# Editing a minibinder against the exodeoxyribonuclease 7 small subunit

The target was the exodeoxyribonuclease 7 small subunit from Mycobacterium bovis.

Target sequence: MVCDPNGDDTGRTHATVPVSQLGYEACRDELMEVVRLLEQGGLDLDASLRLWERGEQLAKRCEEHLAGARQRVSDVLAGDEAQNG

Starting binder: NELVKALEKLEKKLKKKGKMTPSMSSILGAAIKAVKSGKSADEIKKAVLKEIRKYYPSVKSIRDVFKVAKNDPSIQLVFNAILTAILKAYLKNN

Backbone model:
């Protein structure tokens, strides 16, 4: 339950974690789980919408992690100075 | 690829049931074409929403798509398959 202003408990531990706090592998793993649940079917429409919205957020976060890693590799390959700055 | 095969299989099943409308065929076809072209997940989503708006002008977002689908199980099935394919396209990019 990502957007539950009246939720008084968080029994769904992984689904309530903001995607901004997830590392790359956690985001990828949860996105795989979202896809699996949607493919199984049997969800009501509201649950499917929430999962889809979460899945899109996870995908964007994965892209952010990959972009950051790409920049870090580029910096290394550019021959950054080994000397203390 | 597997995304295209899944969408084409759904299209065939709906035609056999006589539930395929011209709008559903157009929308599903746009999704299949985008996946076959190797478009990114964002591009596939944009293409599908653009096609949906031709038949449902009030649709601006995925949330609106679920409102359209609320009262028709066949539309729900098509949209769920397309949205799942978009998420799978995101996975392939990772």
């Amino acid at each position: 339950m990502v957007c539950d202003p009246n939720g008084d408990d968080t029994g769904r531990t992984h689904a309530t974690v903001p995607v901004s706090q997830l590392g790359y592998e956690a985001c990828r793993d949860e996105l795989m789980e979202v896809v699996r649940l949607l493919e199984q079917g049997g969800l009501d429409l509201d649950a499917s919408l929430r999962l889809w919205e979460r899945g899109e957020q996870l995908a964007k976060r994965c892209e952010e992690h990959l972009a950051g890693a790409r920049q870090r590799v580029s910096d290394v390959l550019a021959g950054d100075e080994a000397q203390n700055g | 690829n597997e995304l295209v095969k899944a969408l084409e299989k759904l299209e065939k099943k709906l035609k056999k049931k006589g539930k395929m409308t011209p709008s559903m065929s157009s929308i599903l076809g746009a999704a299949i074409k985008a996946v076959k072209s190797g478009k990114s997940a964002d591009e596939i989503k944009k293409a599908v929403l653009k096609e949906i708006r031709k038949y449902y002008p009030s649709v601006k977002s995925i949330r609106d798509v679920f409102k359209v689908a609320k009262n028709d199980p066949s539309i729900q099935l098509v949209f769920n398959a397309i949205l799942t394919a978009i998420l799978k396209a995101y996975l392939k990019n990772n």

All structures, and every verdict on whether an edit strengthened, weakened or maintained binding, were computed rather than measured.

## L77E/N80K/Y90W

L77E/N80K/Y90W was predicted to boost binding slightly, and this mutant became the running best. The binder's Y90 had rested against target A59. The larger tryptophan also reached L31, C62 and E63, donating a hydrogen bond to E63. Binder N80 had only grazed target L38, whereas K80 lay against L45 and hydrogen-bonded to the L43 backbone. Position 77 made no lasting contact before or after, so the other edits seemed the likelier contributors.

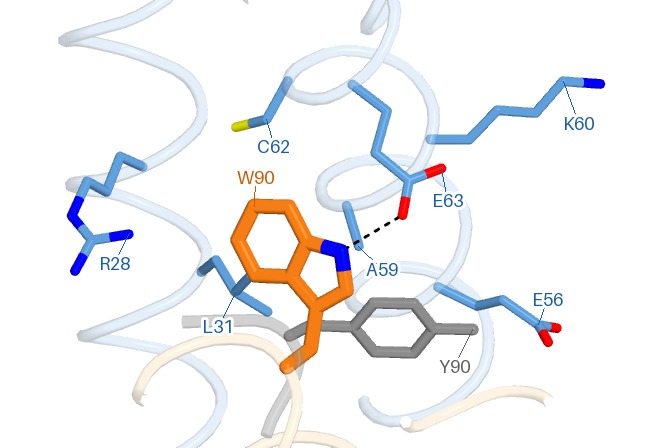
Y90W, with the old side chain gray, the new one orange, and target residues, including L31, A59, C62 and E63, blue. In every panel, a dashed line is a polar contact in that particular model; the text counts only contacts that most of the models share.

## K70L/Q76W/L91D

The predicted effect of K70L/Q76W/L91D was strongly negative, and no reliable complex emerged. In the running best, binder K70 and Q76 touched target L45, while L91 sat among target R28, L31, M32 and V35. Burying aspartate's charge in that largely nonpolar patch was a plausible cause, though the other edits may have shared the blame.

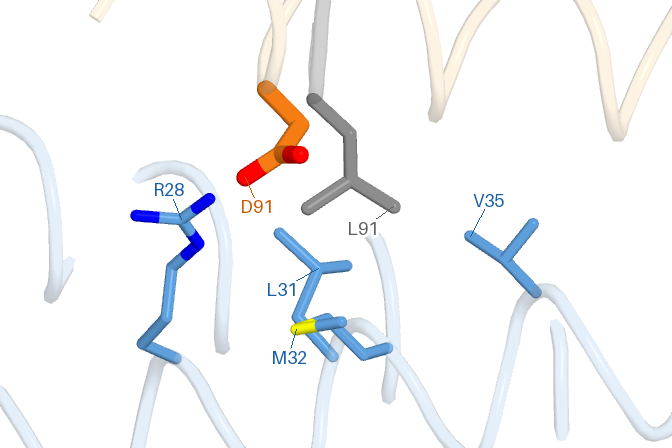
L91D beside target R28, L31, M32 and V35.

## F66N/A69L/K88Y

F66N/A69L/K88Y left predicted binding essentially unchanged and was not kept. On binder helix 4, N66 preserved phenylalanine's contacts with target L45 and L49 and added a hydrogen bond to D46, while L69 touched L45 as alanine had. On helix 5, Y88 stayed against target V35 but gave up lysine's salt bridge to E39. Gains and losses may have cancelled.

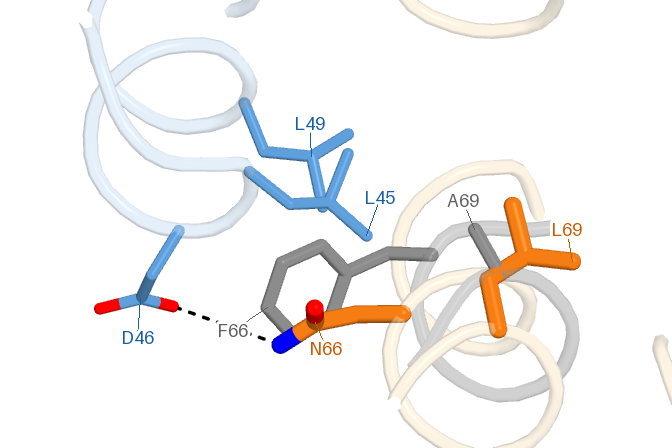
F66N and A69L near target L45, D46 and L49.

## Q76M/L87Q/N94M

Predicted binding was reduced by Q76M/L87Q/N94M. On binder helix 5, L87 had nestled among target L31, V35, W52 and G55. Glutamine hydrogen-bonded to the W52 backbone but lost L31 and V35, probably a poor exchange in such a hydrophobic site. Binder M76 only brushed target L45, and the terminal M94 traded L66 and a backbone hydrogen bond for packing against Y24, R28 and C62.

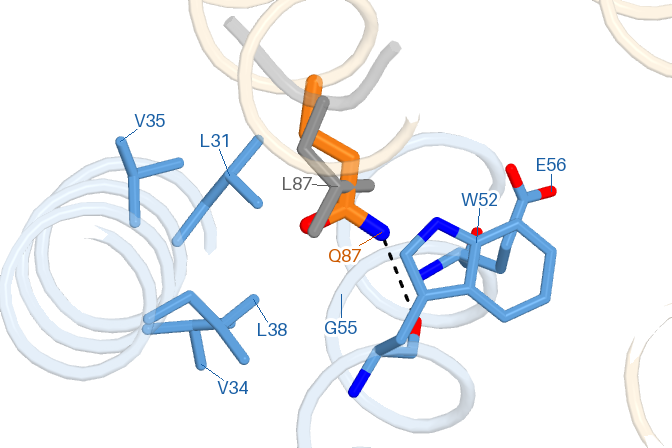
L87Q among target L31, V35, W52 and G55.

## I62V/Q76E

I62V/Q76E was predicted to diminish binding. Binder V62 still touched target W52, and E76 still touched target L45, so their own contacts explained little. Elsewhere, the hydrogen bonds from binder K80 to target L43 and from the binder's L83 backbone to target W52 disappeared. Either the shorter side chain or the new charge could have been responsible.

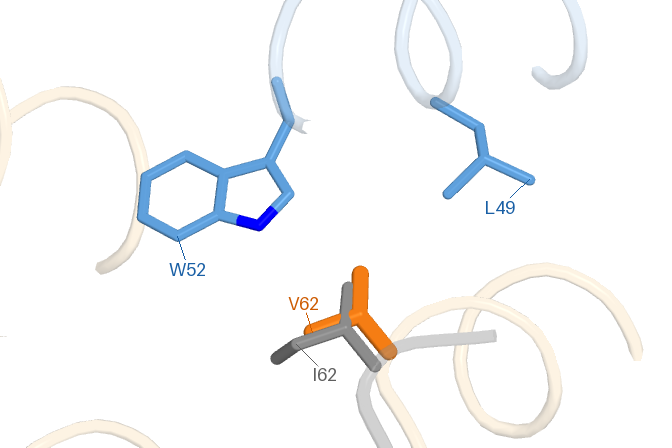
I62V next to target L49 and W52.

## Q76E/L83F

The Q76E/L83F mutant also had reduced predicted binding. Binder F83 retained leucine's packing and backbone hydrogen bond with target W52, and E76 remained on target L45, although binder L91 lost its hold on target R28. Suspicion fell on Q76E, shared with the previous mutant, which perhaps put a negative charge too near the target's acidic D44 and D46.

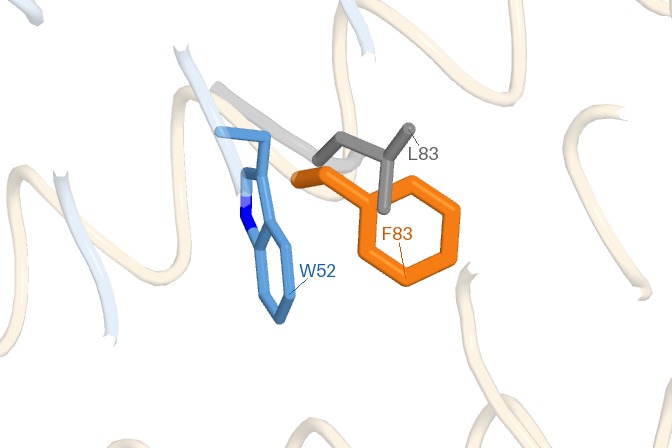
L83F alongside target W52.

## I62V/L83F

I62V/L83F improved predicted binding and became the running best. Both binder positions met target W52 as before, so no new contact explained the gain. A smaller aliphatic residue paired with a larger aromatic one may simply have fitted the indole ring better. Each edit had fared poorly alongside Q76E, which further implicated the glutamate, although the two might also have depended on each other.

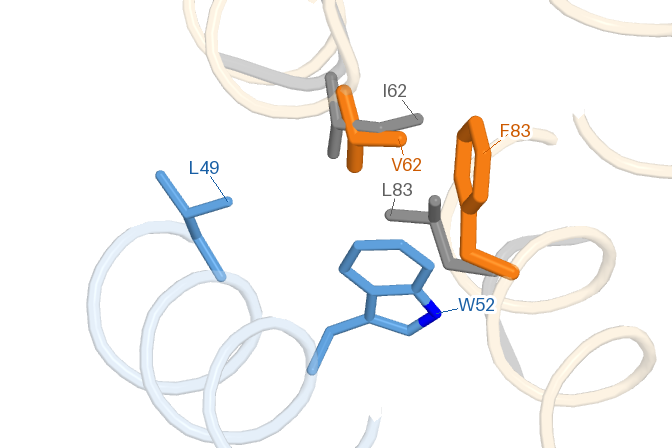
L83F and I62V with target L49 and W52.

## R63V/L87F/W90I

R63V/L87F/W90I was predicted to be very harmful, and the binder could not be placed with confidence. The edits removed binder R63, which had formed a salt bridge with target E53, and W90, which had hydrogen-bonded to target E63. They also put a rigid ring where L87 had fitted between target L31, V35 and W52. Lost polar contacts and crowding were both possible causes.

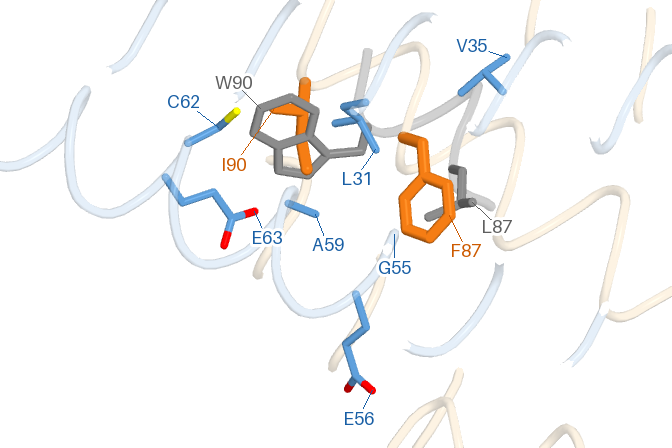
L87F and W90I near target L31, V35, A59, C62 and E63.

## A69V/K80H/L91W

For A69V/K80H/L91W, the predicted effect was negative. Binder V69 made firmer contact with target L45, but H80 hydrogen-bonded to the backbone of target L38 instead of L43. Binder W91 kept target R28, L31 and M32 while losing V35, so a bigger side chain did not cover more of the patch. Binder K45, R63 and Q76 also lost packing, suggesting a looser fit overall.

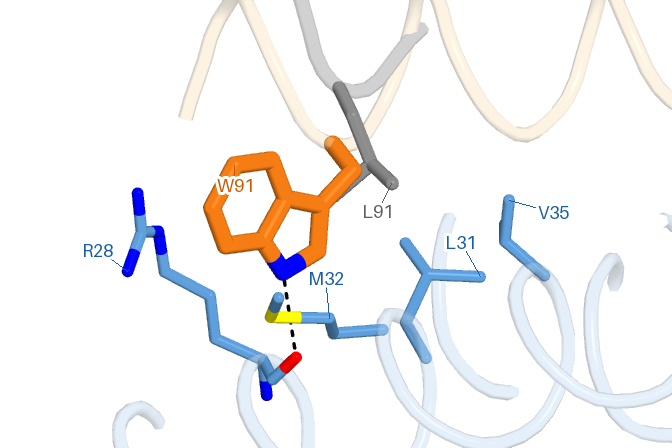
L91W with target R28, L31, M32 and V35.

## V62I/A89K

V62I/A89K was predicted to be harmless but offered no clear gain, so the running best stood. The restored isoleucine slipped off target W52 and only skimmed L49 and E56. Binder F66, K80 and T84 picked up contacts with W52, possibly compensating. Position 89 had no persistent target contact as either alanine or lysine.

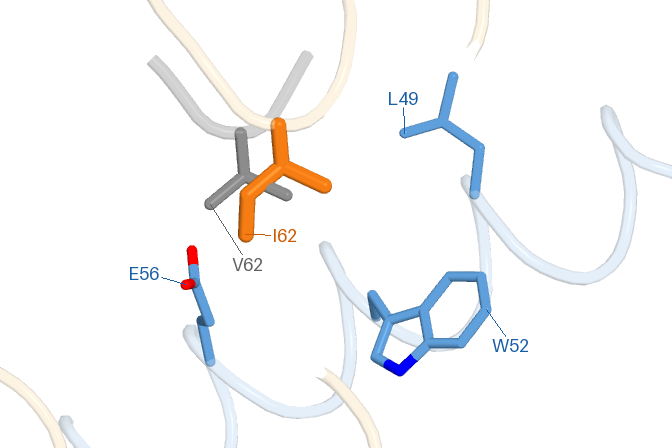
V62I beside target L49, W52 and E56.

## K80L/F83K

Predicted binding fell sharply with K80L/F83K, leaving no trustworthy model of the complex. Leucine at binder position 80 could not supply lysine's side-chain hydrogen bond to the target's L43 backbone. At 83, a flexible, charged side chain replaced the ring that had lain against target W52. Either loss could have mattered.

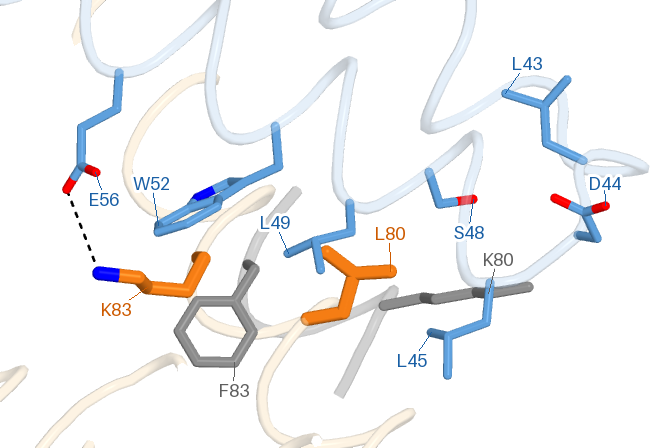
K80L and F83K near target L43, L45, S48 and W52.

## L87Y/W90F

L87Y/W90F had a large negative predicted effect. Binder Y87 kept leucine's neighbours and added hydrogen bonds to target W52 and E56, while F90 lost target A59 and the hydrogen bond to E63. The whole binder shifted, and its K45 lost both target W52 and the salt bridge to E56. Accommodating tyrosine may have cost more across the interface than it gained locally.

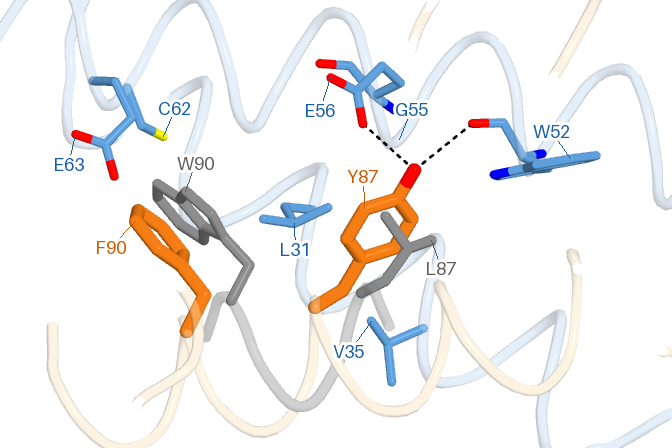
L87Y and W90F among target L31, V35, W52, E56 and E63.

## K80Y/T84I/L87Y

K80Y/T84I/L87Y was predicted to diminish binding greatly, and no dependable bound arrangement was found. These positions lay along one face of binder helix 5, where K80 had bonded to the target's L43 backbone, T84 had touched L38, and L87 had filled the site beside W52. Adding bulk on successive turns may have kept the helix from seating.

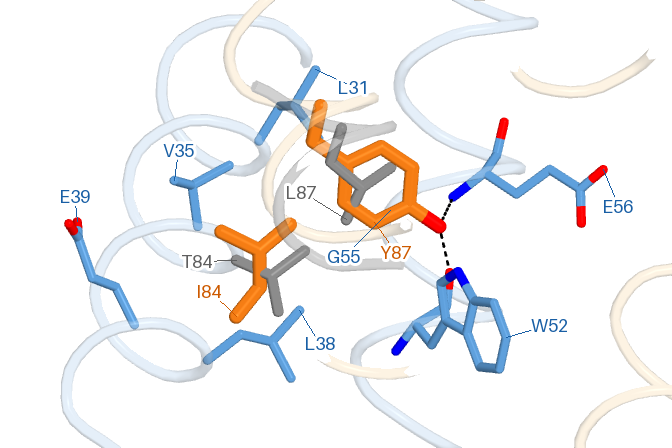
L87Y and T84I with target L31, V35, L38, E39 and W52.

## R63N/L87H/N94Y

With R63N/L87H/N94Y, predicted binding was greatly reduced. Binder Y94 spread across a broad target surface that included Y24, R28, C62 and L66. However, binder H87 lost target L31 and V35, W90 lost L31 and C62, and N63 left L49 and made only a hydrogen bond to E53 in place of the salt bridge. Extra contacts at the terminus apparently could not repay losses nearer the centre.

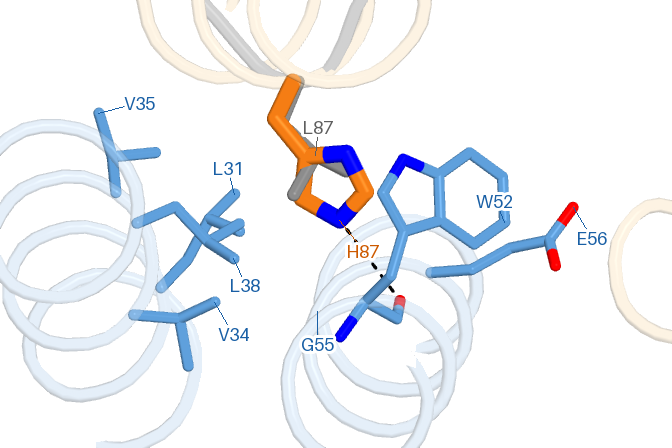
L87H beside target L31, V35, W52 and G55.

## Y56D/Q76E/L87R

The Y56D/Q76E/L87R edits were predicted to be severely harmful. Binder R87 formed a salt bridge with target E56 but left W52 and G55, and binder K45 lost its own bridge to E56. Arginine may have displaced an existing partner while vacating part of the hydrophobic site. The mutant also carried the suspect Q76E, which now only grazed target L45 and S48. Binder loop position 56 had no stable target contact in either form.

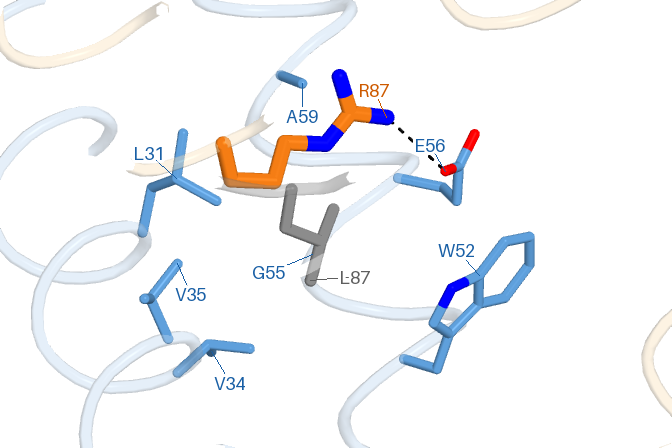
L87R near target L31, V35, W52, E56 and A59.

## A30V/I52V/V65A

A30V/I52V/V65A was predicted to boost binding greatly, making this mutant the running best. None of these positions, on binder helices 2, 3 and 4 respectively, made lasting contact with the target before or after. Binder K80 gained target S48 and binder K70 left target L45, too little to explain the result. The edits may have adjusted the binder's internal packing and thus how it presented its interface helices.

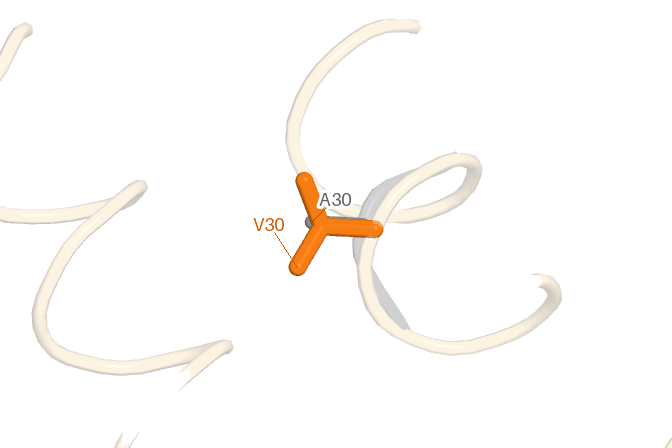
A30V, with no target residue close enough to be drawn.

## The final design

The best design overall carried A30V/I52V/I62V/V65A/L77E/N80K/L83F/Y90W. Its interface was modelled with confidence, and its predicted binding was far better than that of the start.

Final binder: NELVKALEKLEKKLKKKGKMTPSMSSILGVAIKAVKSGKSADEIKKAVLKEVRKYYPSVKSVRDAFKVAKNDPSIQEVFKAIFTAILKAWLKNN

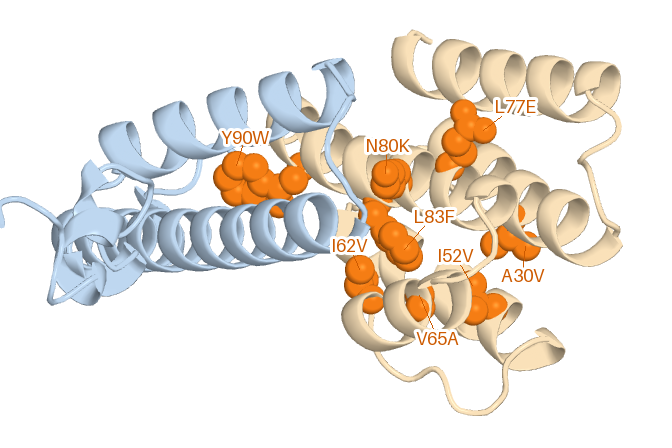
The whole final complex, with the target pale blue, the binder pale orange, and side chains that differ from the start as orange spheres.

## What this target wanted from a binder

The predictions favored a hydrophobic face on binder helix 5, matched to the target in shape: phenylalanine at 83 against W52, leucine at 87 between L31, V35 and W52, tryptophan at 90 reaching C62 and E63, and leucine at 91 over M32 and V35. Every mutant with an aromatic, polar or charged replacement for L87 had reduced predicted binding, as did those with aspartate or tryptophan at 91, though none of these edits was tested alone. On helix 4, valine at 62 suited target W52 when paired with F83. Binder F66 covered target L45 and L49, at a position that seemed more tolerant.

Around this core, the favored design kept long, basic side chains. Binder K45, R63 and K88 paired with target E56, E53 and E39 respectively, although the last pair appeared dispensable, and K80 reached the target's L43 backbone. Neutral glutamine was preferred to glutamate at 76.

The predictions argued against crowding the centre of the interface, burying charge there, or trading its nonpolar contacts for extra hydrogen bonds. They also favored looking behind the binding face, where a set of small hydrophobic edits brought the largest computed gain.